# Reading a nanobody interface on an F5/8 type C domain

The target is an F5/8 type C domain-containing protein from a Paenibacillus species, and the sequence shown may be a single domain of it. The site spans strands and adjoining loops, rich in threonine and serine, with a few hydrophobic side chains among them.

Target sequence: MNQYRTLKYKTSTNPGSNETVNMPSIETAAWNNMRGKVVSNQTGTLNLQQSDDGTTWDTLTTVSISASTPVKFNEPCCAAYFRVQYVNGAIAATVFRLSIYADPYS

Starting nanobody (VHH): EVQLQESGGGLVQAGGSLRLSCAASGSLSRFLFTGWYRQAPGKQREVVAVITIDGIPDYVDSVKGRFTISRDNAKNTVYLQMNSLKPEDTAVYYCNVQFRANPDRQEWGKGTLVTVSS

The two are predicted to dock like this:
């Protein structure tokens, strides 16, 4: 049974000053890892979070975002749920793109 | 609990320089962002500069090229080097931190006054 890398979420909604955005939760059961990229024209931080129950979230990886430099991530699935939490810096973004793909087991 | 102690404010002539320091109680690795805000009399507090946990800075346009934010993880201290100061830079400058474990939580220093005379 072959699966392919599957788009799970994307957004271009600009985060505001100091805004914390919790992206939708993604079930990990069928997937080996989550990949994606983020582009923002303002500084921010990307928290890659996982949860066993969908309500208590642990940040396993934090990545800083510099203005107008694309950032990629690849996070092994270690719990039942995955989400991206984006924390924008003090300057509101006017360009923002984020995408999350799930990779199958090989 | 985090304590933030600002220092380095004072009176300076236009065109001069000052270096502000913010010493944190404990490691800076607890913070997603550390930054400097300022509030001039009769005005709202505004962002001046921020720096991420990984050392990536950002600035408001009015200070770009004149101010530099930096951090020293060994001293748990964040700095704001202010060059080419103008009378409009006169304000109380506040150190601010935003926690990694709970990004909605912020802490503020008590502020340090910077006065730039013409």

Every structure and outcome here is computed, and none is measured. Each variant is compared with the parent, meaning the best design so far. Numbering runs sequentially along each chain, without an antibody scheme, and residues belong to the nanobody unless marked as the target's.

## 1. What happens with D54S and P103S?

This variant ranks far worse and has no reliable pose. In the parent, D54 in CDR2 hydrogen-bonds to target S64, including its backbone, while P103 in CDR3 rests on target V87. Serine shortens the first side chain and makes the second polar, so either edit could be responsible.

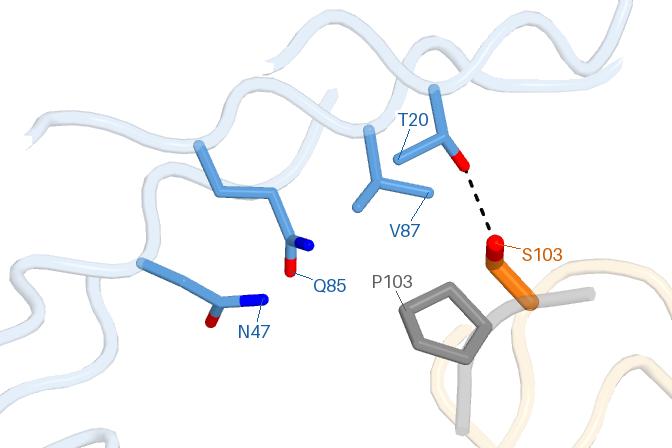
P103S near target T20, N47, Q85 and V87, with the old side chain gray, the new one orange and target residues blue. Here and below, any dashes link polar atoms that lie close in one sampled model; the description keeps to bonds found in a majority of the models.

## 2. How does F33H fare?

It is predicted to strengthen binding and becomes the parent. In CDR1, phenylalanine lies across target T43, G44, T45 and V87 through G89. Histidine covers less, keeping target G44 and V87, but hydrogen-bonds to target T45. A polar ring plausibly suits this hydroxyl-bearing patch.

Elsewhere, V47 and V60 reach target I91, and Q98 bonds to the backbone of target N18. Hydrogen bonds from D58 to the target T43 side chain and from R100 to target T62 disappear.

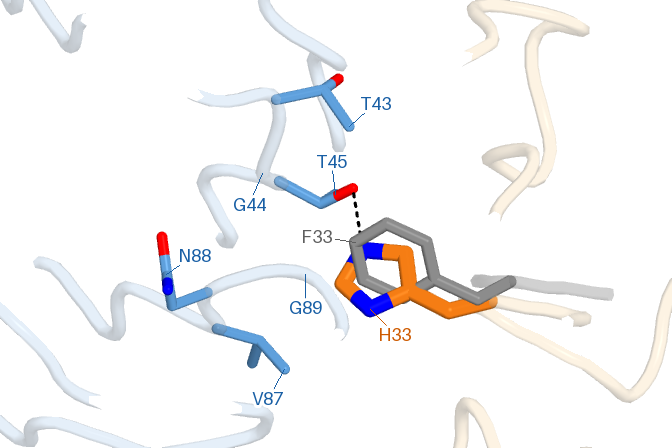
F33H beside target G44, T45 and V87.

## 3. What do T52N and I56A do together?

The modelled interaction gets weaker. T52 in CDR2 sits against target T43 and S64 and hydrogen-bonds to the latter, whereas asparagine only grazes that area. Nearby, alanine keeps isoleucine's contact with target S66. D54 loses its bond to the target S64 backbone, and D104 its bond to target T20. The local changes point toward position 52, though the pair cannot establish that.

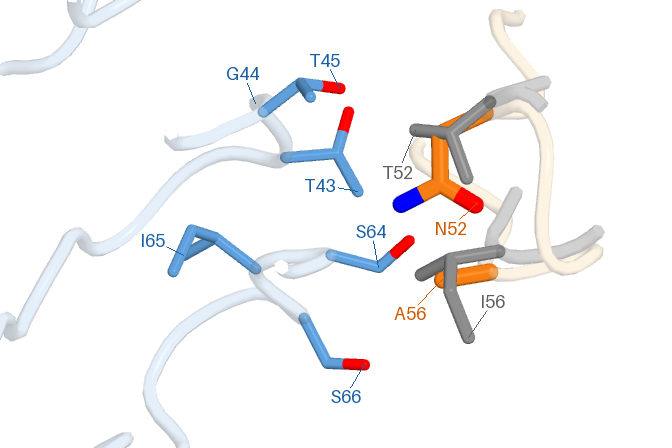
T52N and I56A near target T43, S64 and S66.

## 4. Where do I56V and D104Y lead?

They are predicted to impair binding greatly, and no dependable pose emerges. Valine trims the side chain touching target S66. In CDR3, tyrosine puts a bulky ring in place of the aspartate that bonds to target T20. Without a pose, the cause stays uncertain.

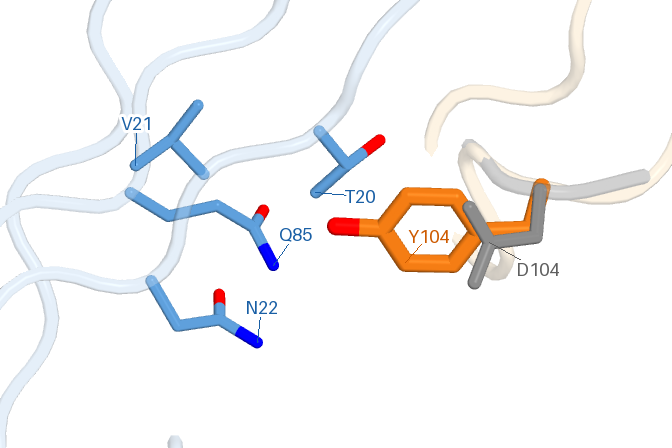
D104Y laid onto the parent's pose, near target T20, V21, N22 and Q85.

## 5. What comes of L32F with D54G?

The variant ranks far worse, with its placement unresolved. L32 in CDR1 fits against target T45 and V87, where phenylalanine may be too large. Glycine removes the carboxylate that bonds to target S64 and may loosen CDR2. Either could disrupt the fit.

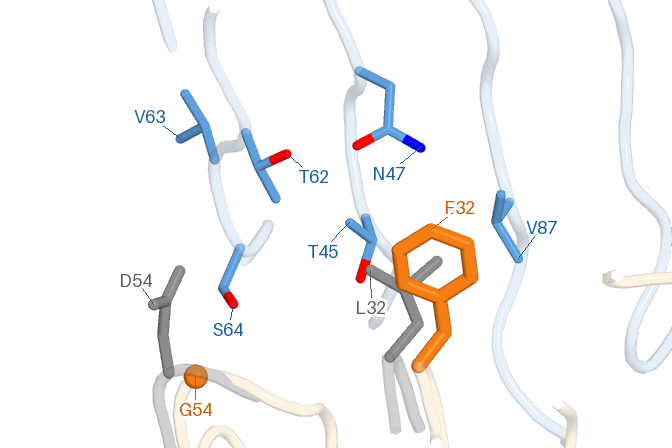
L32F and D54G near target T45, S64 and V87.

## 6. How do L32T and I56Q compare with the parent?

Predicted binding is much weaker, and the complex cannot be modelled with confidence. Both edits make a hydrophobic side chain more polar: L32 meets target T45 and V87, and I56 meets target S66. Lost nonpolar contact is a possible cause, but the edits are not separated.

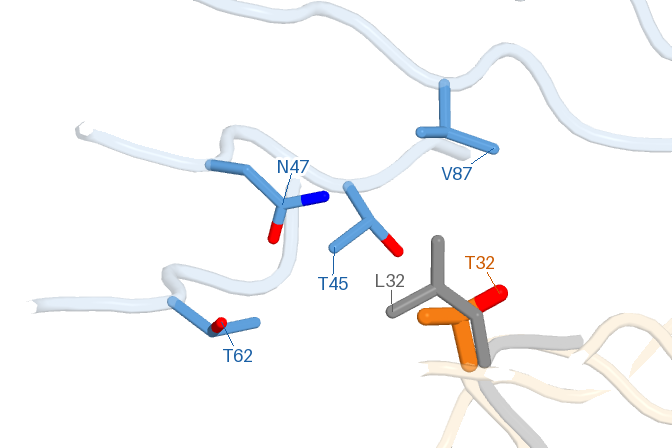
L32T near target T45, N47, T62 and V87.

## 7. What follows from I56L and P103Y?

This pair ranks worse. Leucine broadens the contact at position 56 from target S66 to include target S64 and I65. Tyrosine, however, gives up proline's contact with target V87 and finds no lasting partner. A large ring may fit poorly at this point in CDR3.

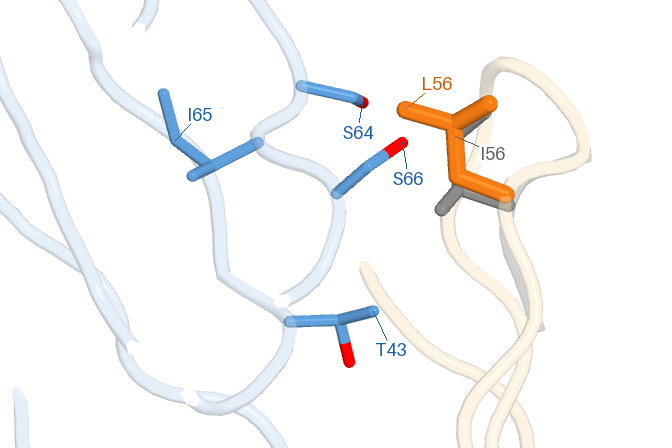
I56L beside target S64, I65 and S66.

## 8. What is the effect of I53F and P103V?

The modelled interaction gets stronger, and both edits enter the parent. In CDR2, I53 only brushes target T62 and S64, while phenylalanine lies against both and target T45. Valine keeps proline's contact with target V87 and adds target T20. Each may benefit from covering threonine methyl groups, though neither is tested alone.

I56 also reaches target T43, to which the P57 backbone now hydrogen-bonds. The gain comes despite T52 losing its bond to target S64, and D54 losing its packing there and its bond to that residue's backbone.

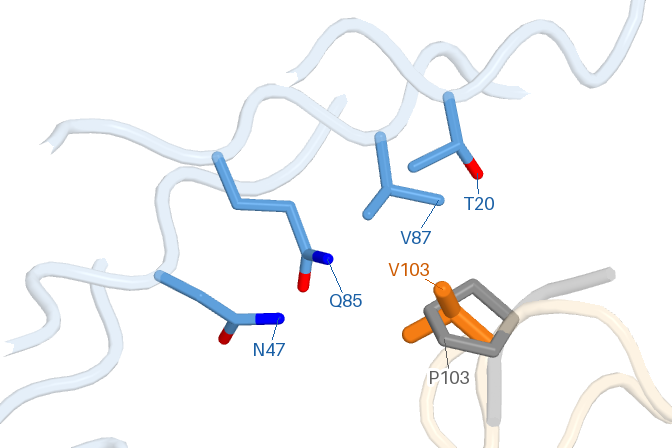
P103V near target T20, N47, Q85 and V87.

## 9. What does T52N do alone?

It is predicted to weaken binding. Asparagine gains a hydrogen bond to target S64 but gives up threonine's close fit against target T43 and S64. Both I56 and the P57 backbone also lose hold of target T43. Together with variant 3, this suggests that compact, branched threonine seats CDR2 better than a longer amide does.

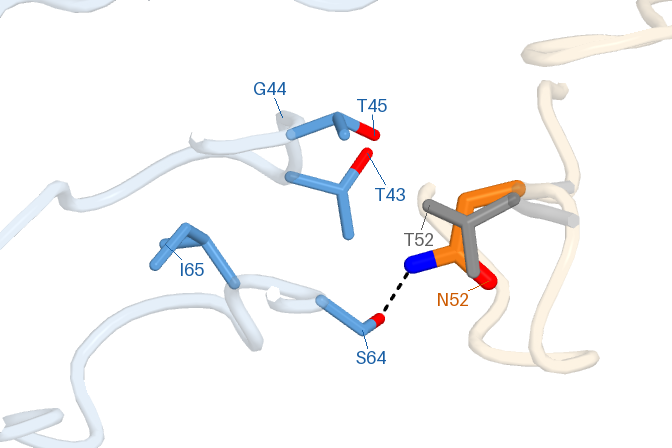
T52N near target T43, G44, T45 and S64.

## 10. How does the design respond to T52P and D104P?

It ranks far worse and yields no trustworthy pose. T52 lies against target T43 and S64, while D104 now only skims target T20. Proline restricts the backbone and removes its NH donor, so either loop could be distorted.

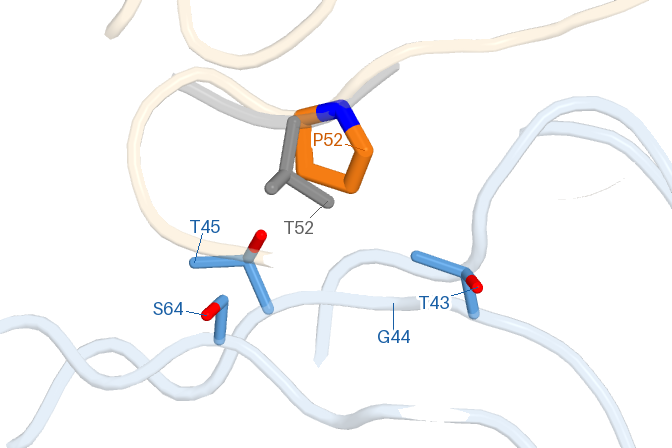
T52P laid onto the parent's pose, near target T43, G44, T45 and S64.

## 11. What do I56V and Y59H bring?

Predicted binding is about unchanged, so the parent stays. Valine keeps target S66 but loses target T43. At position 59 in CDR2, histidine and tyrosine alike make only glancing contact with target I91. D58 also slips from target Q42 and I91. Valine appears tolerable here, which casts some suspicion on D104Y in variant 4, although the parent differs.

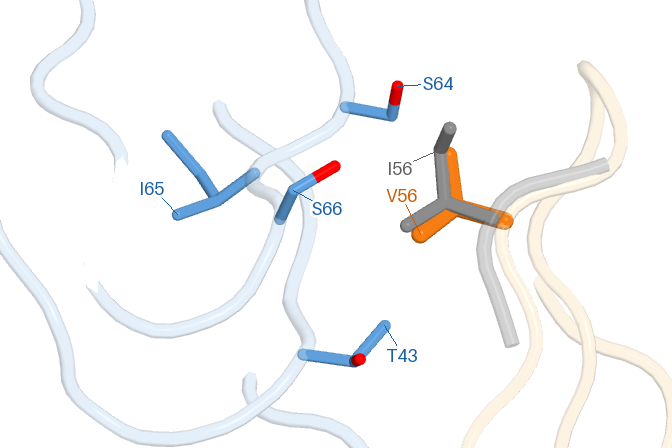
I56V near target T43, S64, I65 and S66.

## 12. What results from D54S and D58E?

The pair is predicted to impair binding. Serine preserves the hydrogen bond from position 54 to target S64. D58 in CDR2 nestles against target Q42, T43 and I91 and bonds to the target T43 backbone. The longer glutamate loses target Q42 and bonds to the target A90 backbone instead.

T52 trades packing on target S64 for a hydrogen bond, I56 shifts from target T43 to S64, and V47 leaves target I91. The extra length may displace the loop, though D54S could contribute.

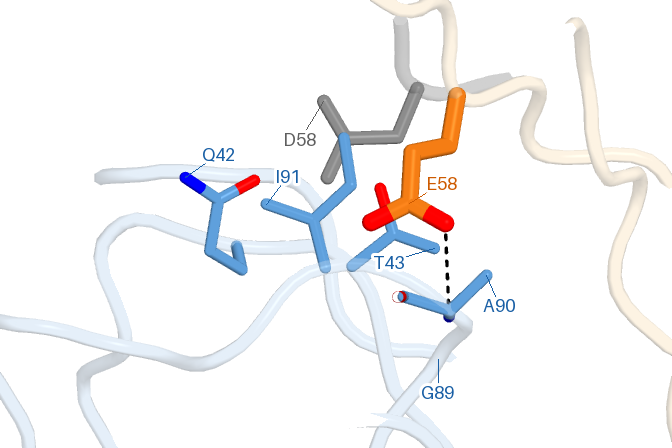
D58E near target Q42, T43, A90 and I91.

## 13. What about D58A with D104F?

The variant ranks worse. Alanine cannot make aspartate's bond to the target T43 backbone and scarcely reaches target Q42, T43 or I91. Phenylalanine turns a faint contact with target T20 into a firm one. T52 and I56 gain contacts with target S64, while F53 loses its own. The gains apparently fail to offset the losses.

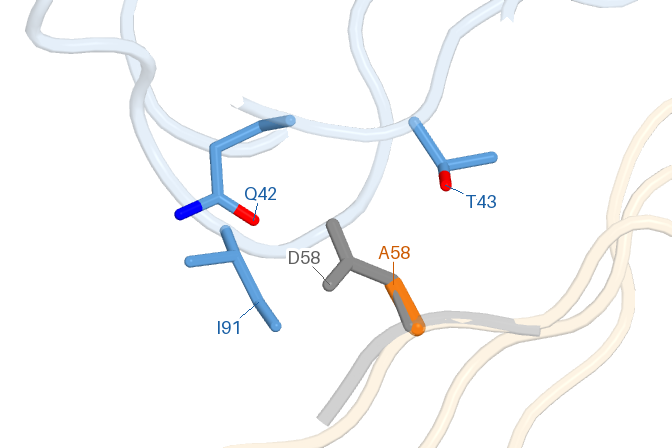
D58A beside target Q42, T43 and I91.

## 14. How do H33I and F53T turn out?

The modelled interaction gets far weaker, with no convincing pose. Isoleucine cannot supply the H33 hydrogen bond to target T45, and threonine is probably too small to span target T45, T62 and S64 as F53 does. Both rings meeting target T45 vanish at once, so their separate importance is unknown.

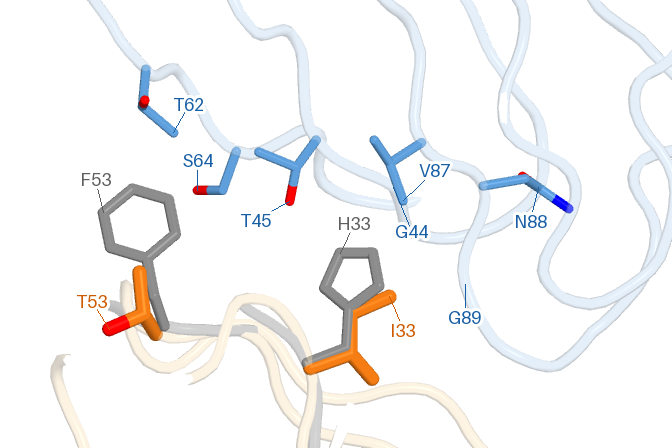
H33I and F53T laid onto the parent's pose, near target T45, T62, S64 and V87.

## 15. What changes with D54E and P57L?

This variant ranks far worse. Where aspartate simply hydrogen-bonds to target S64, glutamate lies against target V63 and S64 and bonds to the latter through backbone atoms. Leucine loses the P57 backbone bond to target T43.

T52 swaps packing for a bond at target S64, I56 reaches that serine, and R100 bonds to target T62. Meanwhile, F53 leaves target T45 and V47 leaves target I91. Proline may help shape CDR2, but these mixed changes do not explain so large a drop.

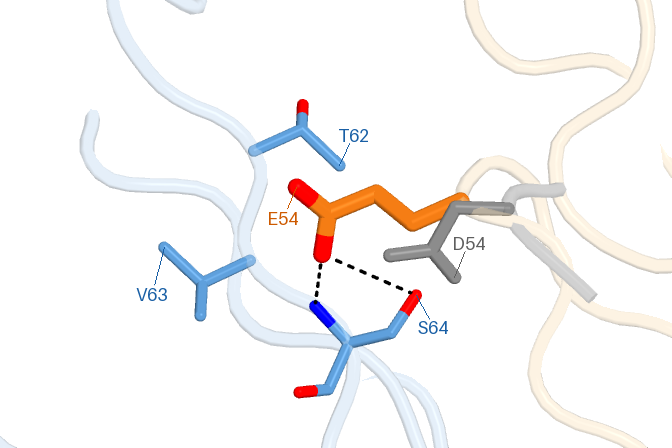
D54E beside target T62, V63 and S64.

## 16. What is the outcome of I56A and Q98V?

The pair is predicted to improve binding and is carried forward. Alanine keeps target S66 and releases target T43. In CDR3, Q98 is only loosely near target N18, T20 and V87, and valine merely brushes target N18. F53 extends to target V63, and T52 exchanges packing on target S64 for a hydrogen bond.

Smaller side chains may let the loops settle, but the contacts offer no clear explanation. I56A also appears in the lower-ranked variant 3, so it cannot be credited alone.

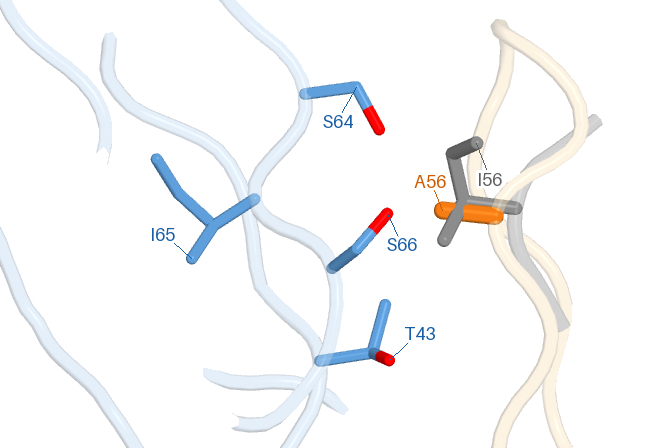
I56A near target T43, S64, I65 and S66.

## 17. How do F53K and D58N perform?

They are predicted to weaken binding sharply, leaving the pose undetermined. Flexible, charged lysine replaces the ring spread over target T45 and T62 through S64. Asparagine keeps the size of D58 but removes its charge, possibly weakening the bond to the target T43 backbone. Either could account for the decline.

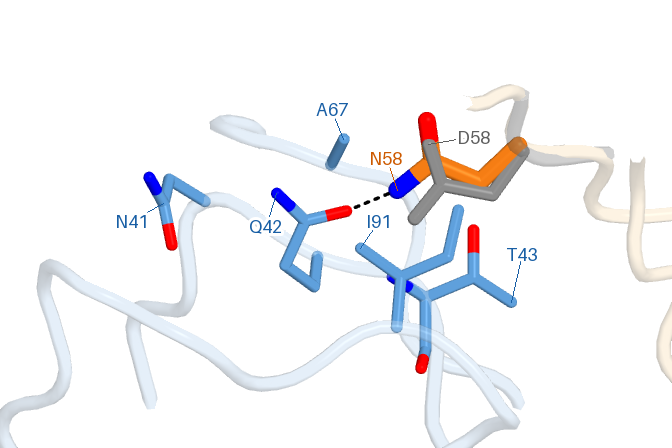
D58N near target Q42, T43 and I91.

## What the predictions favor at this site

The best design overall is variant 16, carrying F33H, I53F, I56A, Q98V and P103V. It ranks far better than the start, and its modelled interface is confident.

Final sequence: EVQLQESGGGLVQAGGSLRLSCAASGSLSRFLHTGWYRQAPGKQREVVAVITFDGAPDYVDSVKGRFTISRDNAKNTVYLQMNSLKPEDTAVYYCNVVFRANVDRQEWGKGTLVTVSS

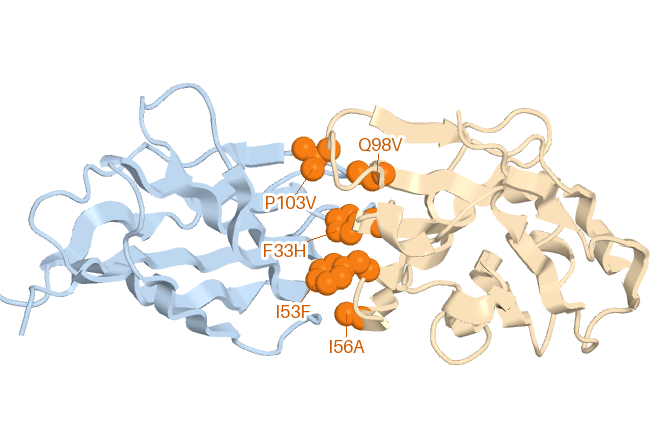
The whole final complex, with the target pale blue, the nanobody pale orange and side chains that differ from the start as orange spheres.

Around target T45 and V87, the predictions favor leucine at 32 and a hydrogen-bonding ring at 33, where histidine is the one gain isolated by a single edit. They also favor an aromatic ring at 53 across target T45 and T62 through S64, and a compact hydrophobe at 103 against target T20 and V87.

Near target T43, the preferred arrangement is threonine at 52, proline at 57 and aspartate at 58, while position 56 can be small. Nonpolar V47, V50 and V60 cover target A90 and I91, and Y37 bonds to target N18, though none of these is varied.

The clearest edit to avoid is T52N. Replacing L32, D54, P57, D58 or D104, removing the ring at 33 or 53, or putting serine or tyrosine at 103 also accompanies weaker predicted binding, but only in paired edits. Overall, the models favor close packing with well-placed hydrogen bonds, and an added contact alone does not ensure a better design.